The starting design was an antibody Fv modelled against the RNA-binding protein KhpA from Desulfobacula phenolica, with heavy-chain CDR-H2 lying over the target's strands and the light chain reaching from a strand edge to a helix and loop. All structures and effects described here were computed from predicted interfaces, not measured.

Target sequence: MAPPLIRRNEFGMKTITKKIVQVLVDEPELVCVTEICGKNISILELQVSKSDVGKVIGKQGRTANALRIILSAVSAKAKKRVVLEIID

Starting design: VH: EVQLVESGGGLVQPGGSLRLSCAASGFIFSRYQMHWVRQAPGKGLEWVAYIIVYWGRAYYADSVKGRFTISADTSKNTAYLQMNSLRAEDTAVYYCARGGLGAGNPGTGFDYWGQGTLVTVSS VL: DIQMTQSPSSLSASVGDRVTITCRASQSIDYDLAWYQQKPGKAPKLLIYSADILQSGVPSRFSGSRSGTDFTLTISSLQPEDFATYYCQQHYAVPYTFGQGTKVEIK

Predicted starting complex, target first:
């Protein structure tokens, strides 16, 4: 519905997570990432369609682990702790 | 055309309960977030709660957590706010508003709002 | 919670003036900021979303910008119908907090 956003090169961890997951899934319009603000730690809650949960987790959790590694690296650069929770 | 219509406001005593409804039309209800925002008389806007309709997952402001429950019924295209243990400081006009599906994609803020329904909590 | 501090709390300006309202976030919120206009007795109306994108149907005299955690709503040439209270809101992290509002009076 909304037109594609043309933005500067700055993206937060919520946006990065959403963009990566949307490329991995069959129903990208159902990808929802909610950030819950804590004092020193934020929680990213990720929801995808039931049929896409396996694509995000991957065999033996490999895809989810890769995503967490990327977010950990981005967190360290931004000096902000973020925990990813995949809600199924 | 998108419409949101709140109902269920009224006068209630402290400690009482009230359920607000937000009837939605003109869009695919399950694809959106639904929010409640309140405004005390003469004051600014305060976000209260939202629900990701598709998943049924809800989030709340600390000021209402444990007392208010947001829900949605997709068969009726209606969101609800159950308000329990009401206090004088809950007196406000309550608006429902439409958000997007997920924080990143809509980036739209709240593009449609209802007319508001007044809740007065008074002895 | 992310606090949103608006300034000024109120202003008076003449028709045709350039008006600037500022909103500061207490921490980074990316571009996840919206601006709303509210007239007395009415629901808020979305003007700007994603910090700098104009909502459909909103006059082009309204614009938004971001510099770090400082956000600005600009009305390039104030019109009589722009007499209202303006709110910013972050939608980056729960709870999705609003600024305290800026009342614009035409005088």
């Amino acid at each position: 519905m909304a037109p594609p956003l043309i933005r500067r090169n700055e993206f937060g961890m919520k946006t990065i997570t959403k963009k990566i997951v949307q490329v991995l899934v069959d129903e990208p319009e159902l990808v929802c990432v909610t950030e819950i603000c804590g004092k020193n730690i934020s929680i990213l809650e990720l929801q995808v369609s039931k049929s896409d949960v396996g694509k995000v987790i991957g065999k033996q959790g490999r895809t989810a682990n890769a995503l967490r590694i990327i977010l950990s690296a981005v967190s360290a650069k931004a000096k902000k702790r973020v925990v990813l929770e995949i809600i199924d | 055309e998108v419409q949101l219509v709140e109902s269920g406001g009224g006068l209630v005593q402290p400690g009482g309960s009230l359920r607000l409804s937000c009837a939605a039309s003109g869009f695919i209800f399950s694809r959106y977030q639904m929010h409640w925002v309140r405004q005390a008389p003469g004051k600014g806007l305060e976000w209260v709660a939202y629900i990701i309709v598709y998943w049924g997952r809800a989030y709340y402001a600390d000021s209402v957590k444990g007392r208010f429950t947001i829900s949605a019924d997709t068969s009726k295209n209606t969101a609800y706010l159950q308000m329990n243990s009401l206090r004088a400081e809950d007196t406000a006009v309550y608006y429902c508003a439409r958000g997007g599906l997920g924080a990143g994609n809509p980036g739209t803020g709240f593009d449609y709002w209802g007319q508001g329904t007044l809740v007065t909590v008074s002895s | 919670d992310i606090q949103m501090t608006q300034s000024p709390s109120s202003l008076s300006a003449s028709v045709g003036d350039r008006v600037t309202i500022t909103c500061r976030a207490s921490q980074s919120i990316d571009y996840d900021l919206a601006w709303y206009q509210q007239k007395p007795g009415k629901a808020p109306k979305l003007l700007i979303y994603s910090a700098d994108i104009l909502q459909s149907g909103v006059p082009s005299r309204f614009s938004g910008s971001r510099s770090g955690t400082d956000f600005t709503l600009t009305i390039s040439s104030l019109q009589p119908e722009d007499f209202a209270t303006y709110y910013c809101q972050q939608h980056y992290a729960v709870p999705y907090t609003f600024g305290q509002g800026t009342k614009v009076e035409i005088k």

Residues were numbered sequentially along each chain. Heavy-chain W55 rested on target Q47 and V48, while heavy-chain R57 and Y59 engaged target E45. Light-chain D32 formed a salt bridge with target K14, and light-chain V94 paired its backbone with that of target E35 and C37. Each variant was built on, and compared with, the best design so far, called the template.

After heavy-chain Y54V, the Fv was predicted to bind about as before, and the template was kept. Tyrosine had leaned on target L30, which the smaller valine only grazed, suggesting that this contact contributed little.

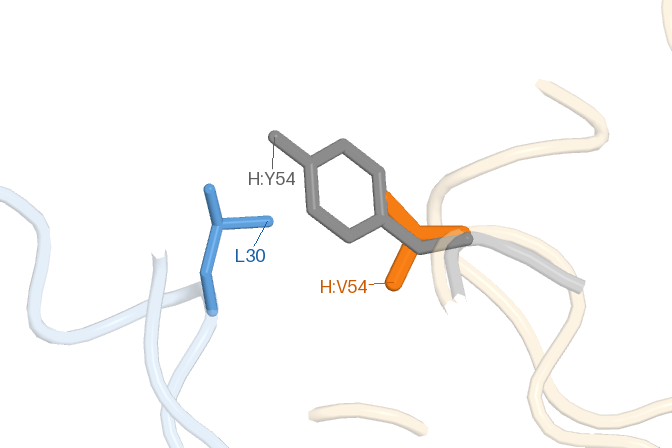
Heavy-chain Y54V beside target L30, with the old side chain in gray, the new one in orange and the target in blue. Here and below, any dashes link polar atoms that lie close in one sampled model; only those that persist from model to model count as bonds in the text.

Light-chain I53T was a wash in the prediction and was not retained. Neither side chain held a lasting target contact from this CDR-L2 position, which probably explained why added polarity made no difference.

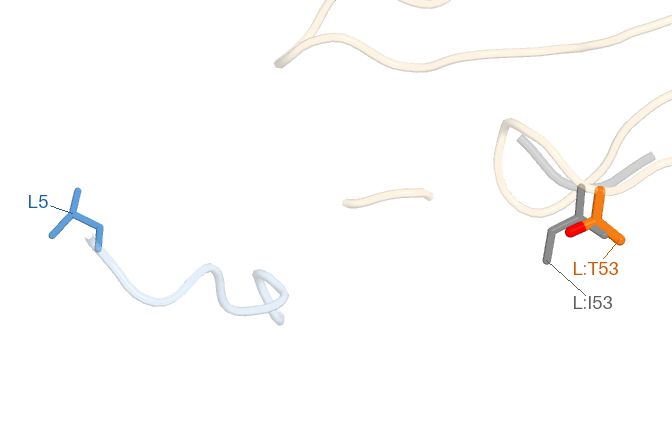
Light-chain I53T near target L5.

Heavy-chain W55Q and A103E with light-chain A93W pushed predicted binding sharply downward and were discarded. The original residues had met target Q47 and V48, K18 (faintly) and E35, respectively. The variant could not be placed reliably on the target, so no contacts were available to apportion the loss.

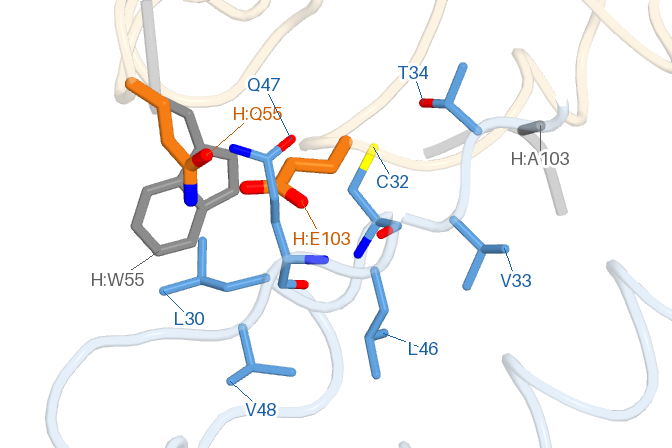
Heavy-chain A103E and W55Q, laid onto the template's pose, with target L30, C32, T34, Q47 and V48.

After heavy-chain N105W, modelled binding stayed about level, leaving the template unchanged. This CDR-H3 asparagine had only brushed target K18, and the much larger tryptophan found no stable partner.

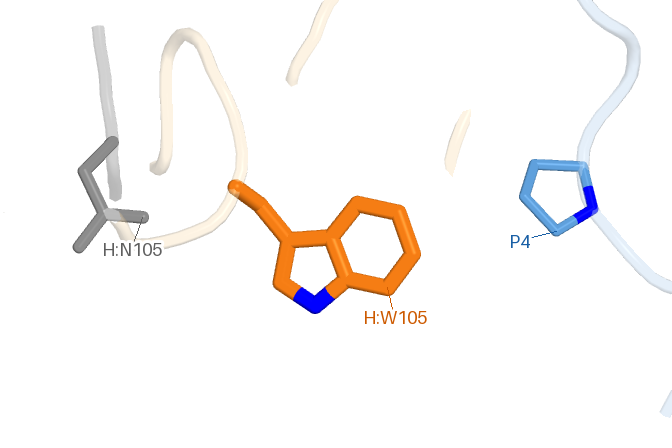
Heavy-chain N105W near target P4, with the template laid onto the variant's pose.

The light-chain combination D30N, D32Y and I53S was a large predicted setback and was dropped. Light-chain D30 had hydrogen-bonded to target T15 and the G12 backbone, and light-chain D32 had paired with target K14. With both carboxylates gone, no dependable binding arrangement emerged, although this variant could not separate the mutations' effects.

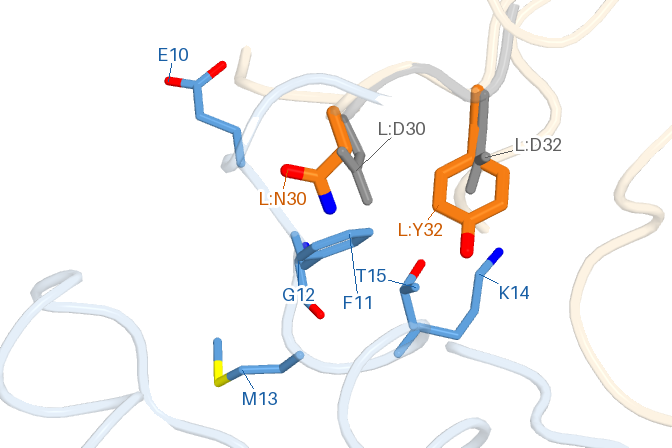
Light-chain D30N and D32Y, laid onto the template's pose, with target E10 through T15.

Light-chain Y31E moved computed binding essentially nowhere and was not adopted. Tyrosine had skimmed target R7, R8 and E10, whereas glutamate lay against R7 and formed a salt bridge with it. Heavy-chain R31 also gained a salt bridge to target E29. The cost of drawing these charges out of water may have cancelled their attraction.

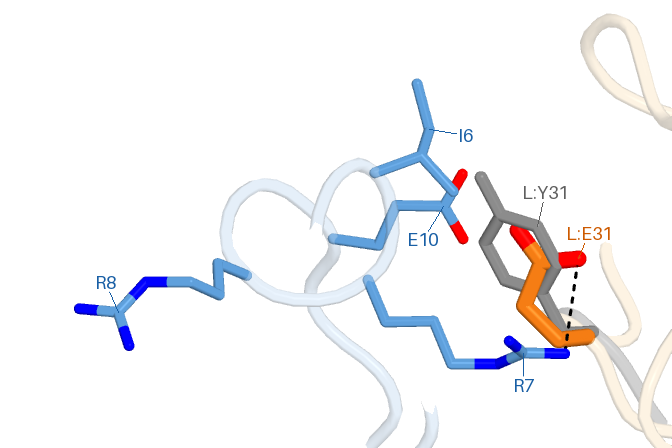
Light-chain Y31E with target I6, R7, R8 and E10.

After light-chain D32Y alone, the Fv was predicted to bind far more loosely, and the template stood. The mutation removed the salt bridge to target K14 and left the Fv without a well-defined placement. That lysine apparently needed a compact, acidic partner, and this mutation could have sufficed to undermine the earlier combination containing it.

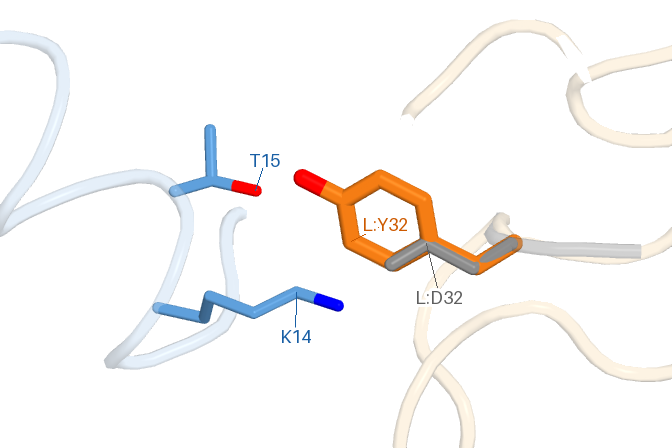
Light-chain D32Y, laid onto the template's pose, with target K14 and T15.

Light-chain D30Y, A93Y and V94H together were a predicted improvement and became the new template. Light-chain Y30 traded the aspartate's hydrogen bonds for packing across target E10, F11 and G12, and light-chain Y93 extended the alanine's contact with target E35 to C37. Light-chain H94 kept the backbone bond to target E35, lost that to C37 and touched I36, which heavy-chain Y59 released. Light-chain Y92 also gained a hydrogen bond to the target K14 backbone. Broader aromatic coverage plausibly drove the gain, but no single mutation could be credited.

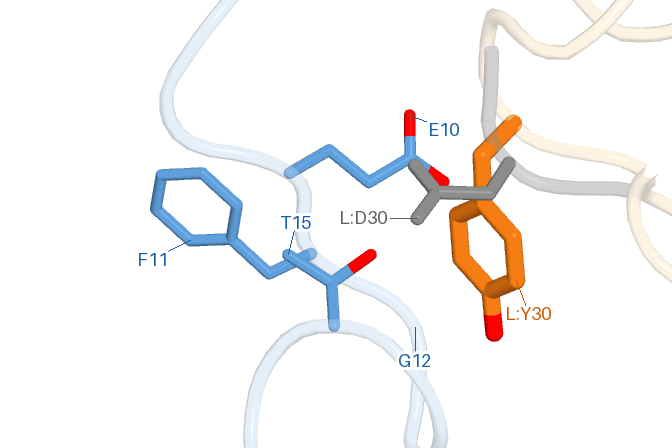
Light-chain D30Y with target E10, F11, G12 and T15.

Light-chain Y30H, Y31Q and D52S pushed modelled binding downward and were set aside. Histidine touched target G12 and bonded to the E10 backbone but no longer covered F11. Glutamine gave up the tyrosine's contacts with target R7 and R8, and serine lost the salt bridge to R8. New contacts from heavy-chain Y54 to target S49 and K50 seemingly did not offset the thinner coverage of this loop.

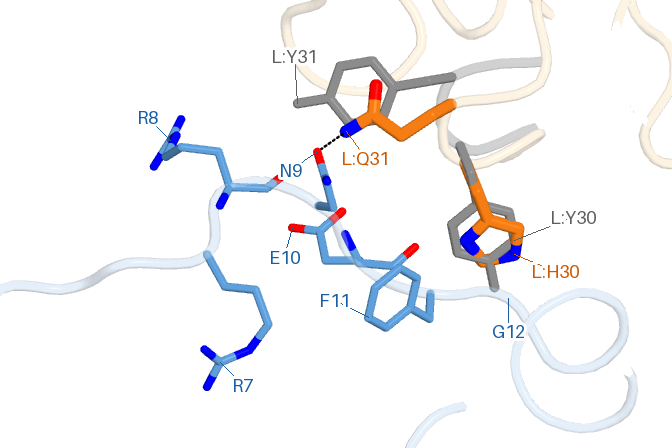
Light-chain Y30H and Y31Q with target R7 through G12.

After heavy-chain T108P with light-chain D52T and Y93A, predicted binding was much weaker, so the template was retained. Heavy-chain position 108 had no persistent contact in either form. In the light chain, threonine lost the salt bridge to target R8, and alanine scarcely reached target E35 and C37. Heavy-chain Y50 also lost its bond to target T34, and heavy-chain R57 its packing against target Q47 and I87, suggesting a disturbance across the interface.

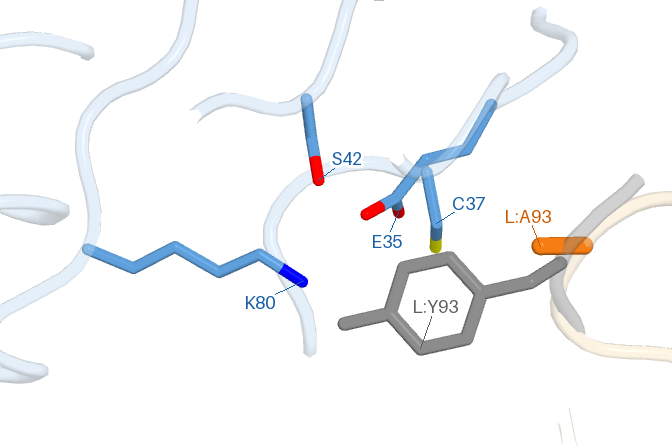
Light-chain Y93A with target E35, C37, S42 and K80.

Heavy-chain W55Y was a computed improvement and was carried forward. Tryptophan had lain against target Q47, V48 and S49. Tyrosine preserved the packing on Q47 and V48 while hydrogen-bonding to the target backbone at L30, V48 and S49. Its hydroxyl probably suited these backbone groups well enough to outweigh the contacts lost between heavy-chain R57 and target Q47, and between light-chain Y31 and the target R7 backbone.

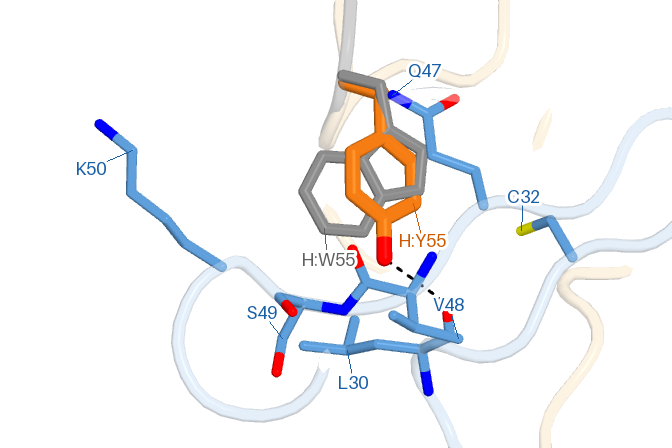
Heavy-chain W55Y with target L30, C32 and Q47 through K50.

Light-chain Y30N drove predicted binding steeply downward and was rejected. Tyrosine had covered target E10, F11 and G12, whereas the asparagine variant settled into no trustworthy orientation. Loss of the ring's broad surface was a plausible cause, though size could not be the whole explanation, since the similarly small aspartate had supported a defined complex at the start.

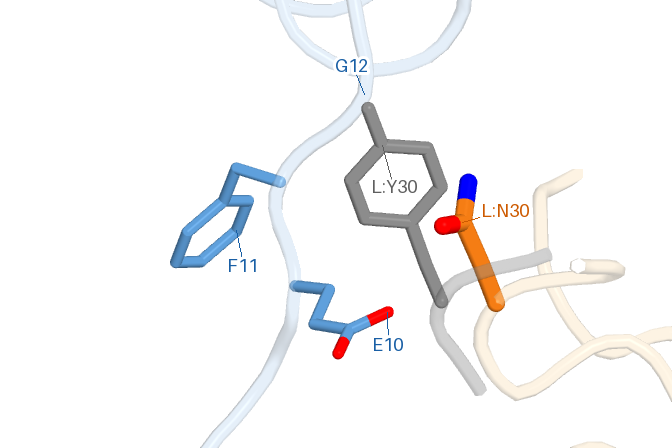
Light-chain Y30N with target E10, F11 and G12.

After heavy-chain Y55F and L101T with light-chain Y93A, the Fv was expected to bind more loosely, and none was kept. Phenylalanine sat against target C32, Q47 and V48 but, lacking a hydroxyl, lost the backbone hydrogen bonds. Heavy-chain position 101 made no steady contact either way. Light-chain A93 still met target E35 and C37 but lost a bond that tyrosine made to target K80 in this template, and light-chain Y92 shed contacts along target G12 to K14. Either tyrosine replacement could have contributed.

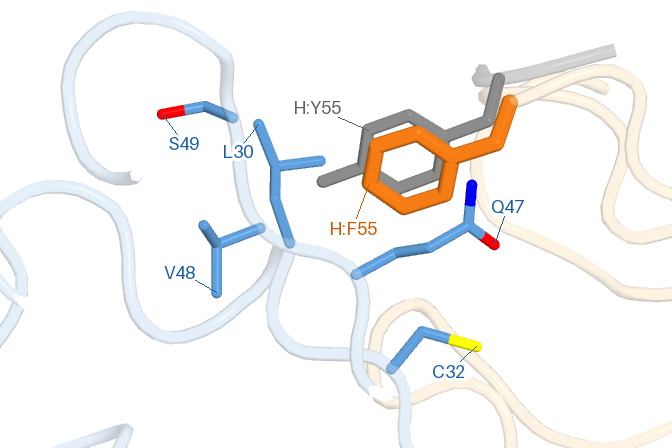
Heavy-chain Y55F with target L30, C32, Q47, V48 and S49.

The reversion light-chain H94V was a predicted improvement and entered the template. Valine kept the contact with target I36 and the backbone bond to E35, and restored the backbone bond to C37. Heavy-chain R57 and Y59 regained their packing against target Q47 and I36, respectively. Beta-branched valine favors an extended backbone, which may have aided pairing with the target strand. The earlier gain had therefore probably come despite the histidine.

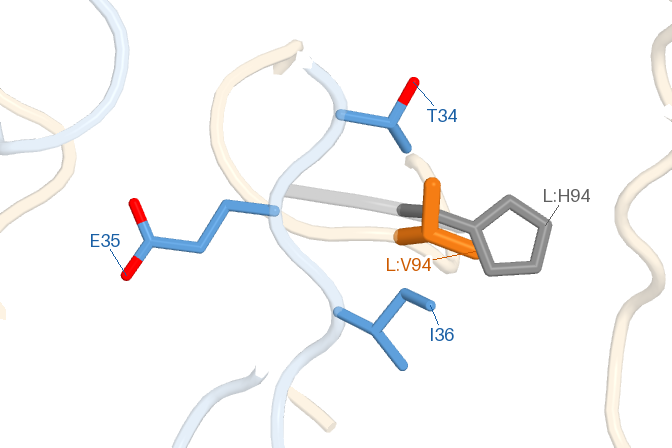
Light-chain H94V with target T34, E35 and I36.

Heavy-chain I52N, Y54K and Y55W pushed computed binding downward, and the template held. Asparagine exchanged nonpolar contact with target C32 for a hydrogen bond to Q47, and lysine hardly reached target L30. Tryptophan packed broadly but lacked the tyrosine's backbone bonds, a likely contributor given the earlier direct comparison. Light-chain I2 also lost contact with target C37, as did light-chain Y31 and S50 with target R7.

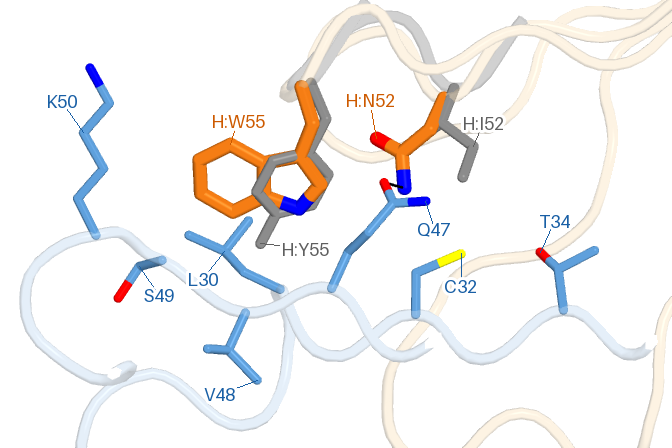
Heavy-chain Y55W and I52N with target L30, C32, T34 and Q47 through K50.

After heavy-chain Y55F with light-chain Y30D and Y93A, modelled binding was weaker, and the variant was dropped. Phenylalanine again retained packing on target Q47 and V48 without the backbone bonds, and aspartate only grazed target E10, G12 and T15. Alanine still touched target E35 and C37, but neighboring light-chain Y92 again lost contacts along target G12 to K14, hinting that light-chain Y93 helped to position it.

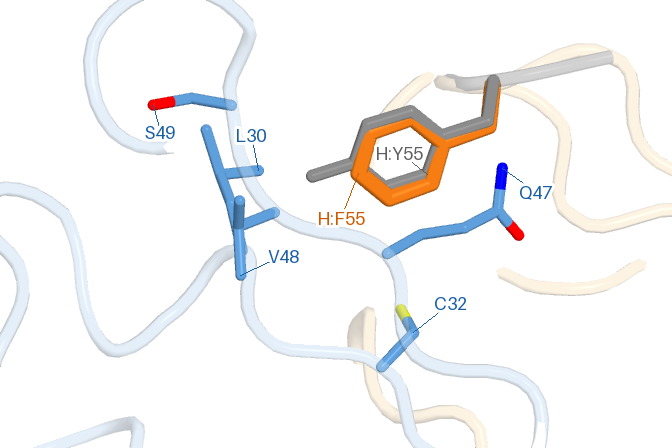
Heavy-chain Y55F among target L30, C32, Q47, V48 and S49.

Heavy-chain R57N with light-chain D32Y and S50W was a severe predicted setback and was not retained. The original residues had supplied, respectively, salt bridges to target E45 and K14 and a backbone hydrogen bond to target R7. The variant yielded no credible complex. Because light-chain D32Y alone had done the same on an earlier template, little could be inferred about the other mutations.

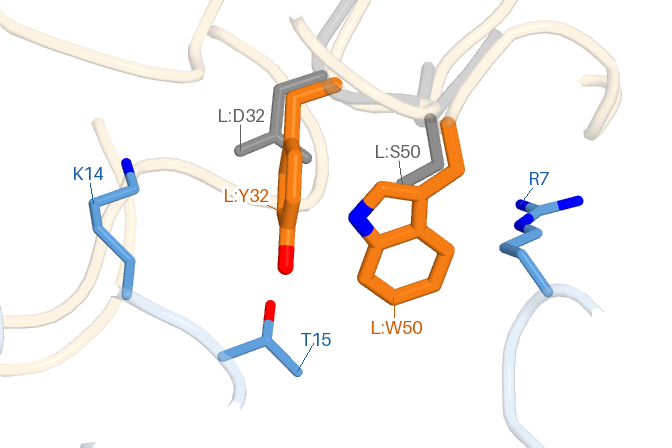
Light-chain S50W and D32Y, laid onto the template's pose, with target R7, K14 and T15.

The best design overall carried heavy-chain W55Y and light-chain D30Y and A93Y. Its interface was modelled with confidence, and its predicted binding was far better than that of the start.

Final design: VH: EVQLVESGGGLVQPGGSLRLSCAASGFIFSRYQMHWVRQAPGKGLEWVAYIIVYYGRAYYADSVKGRFTISADTSKNTAYLQMNSLRAEDTAVYYCARGGLGAGNPGTGFDYWGQGTLVTVSS VL: DIQMTQSPSSLSASVGDRVTITCRASQSIYYDLAWYQQKPGKAPKLLIYSADILQSGVPSRFSGSRSGTDFTLTISSLQPEDFATYYCQQHYYVPYTFGQGTKVEIK

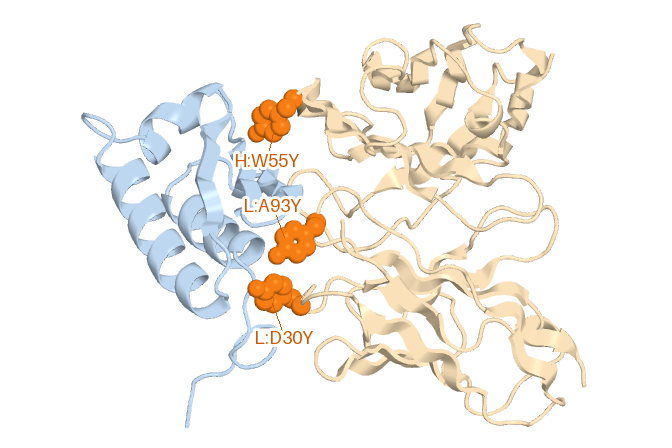
The final complex, with the target in pale blue, the Fv in pale orange and side chains differing from the start as orange spheres.

Over the target's strands, the predictions favored tyrosine at heavy-chain position 55, combining ring packing on target Q47 and V48 with hydrogen bonds to nearby backbone, while heavy-chain R57 and Y59 engaged target E45. In the light chain, they favored aspartate at 32 opposite target K14, tyrosine at 30 across target E10 to G12, and valine at 94 for backbone pairing with target E35 and C37. Support for light-chain Y93, and for an acidic light-chain residue 52 near target R7 and R8, came only from combined mutations. The clearest choices to avoid were light-chain Y32 and N30, followed by light-chain H94 and heavy-chain position 55 rings lacking a hydroxyl. An extra salt bridge from light-chain position 31 or added bulk at heavy-chain position 105 brought no predicted benefit.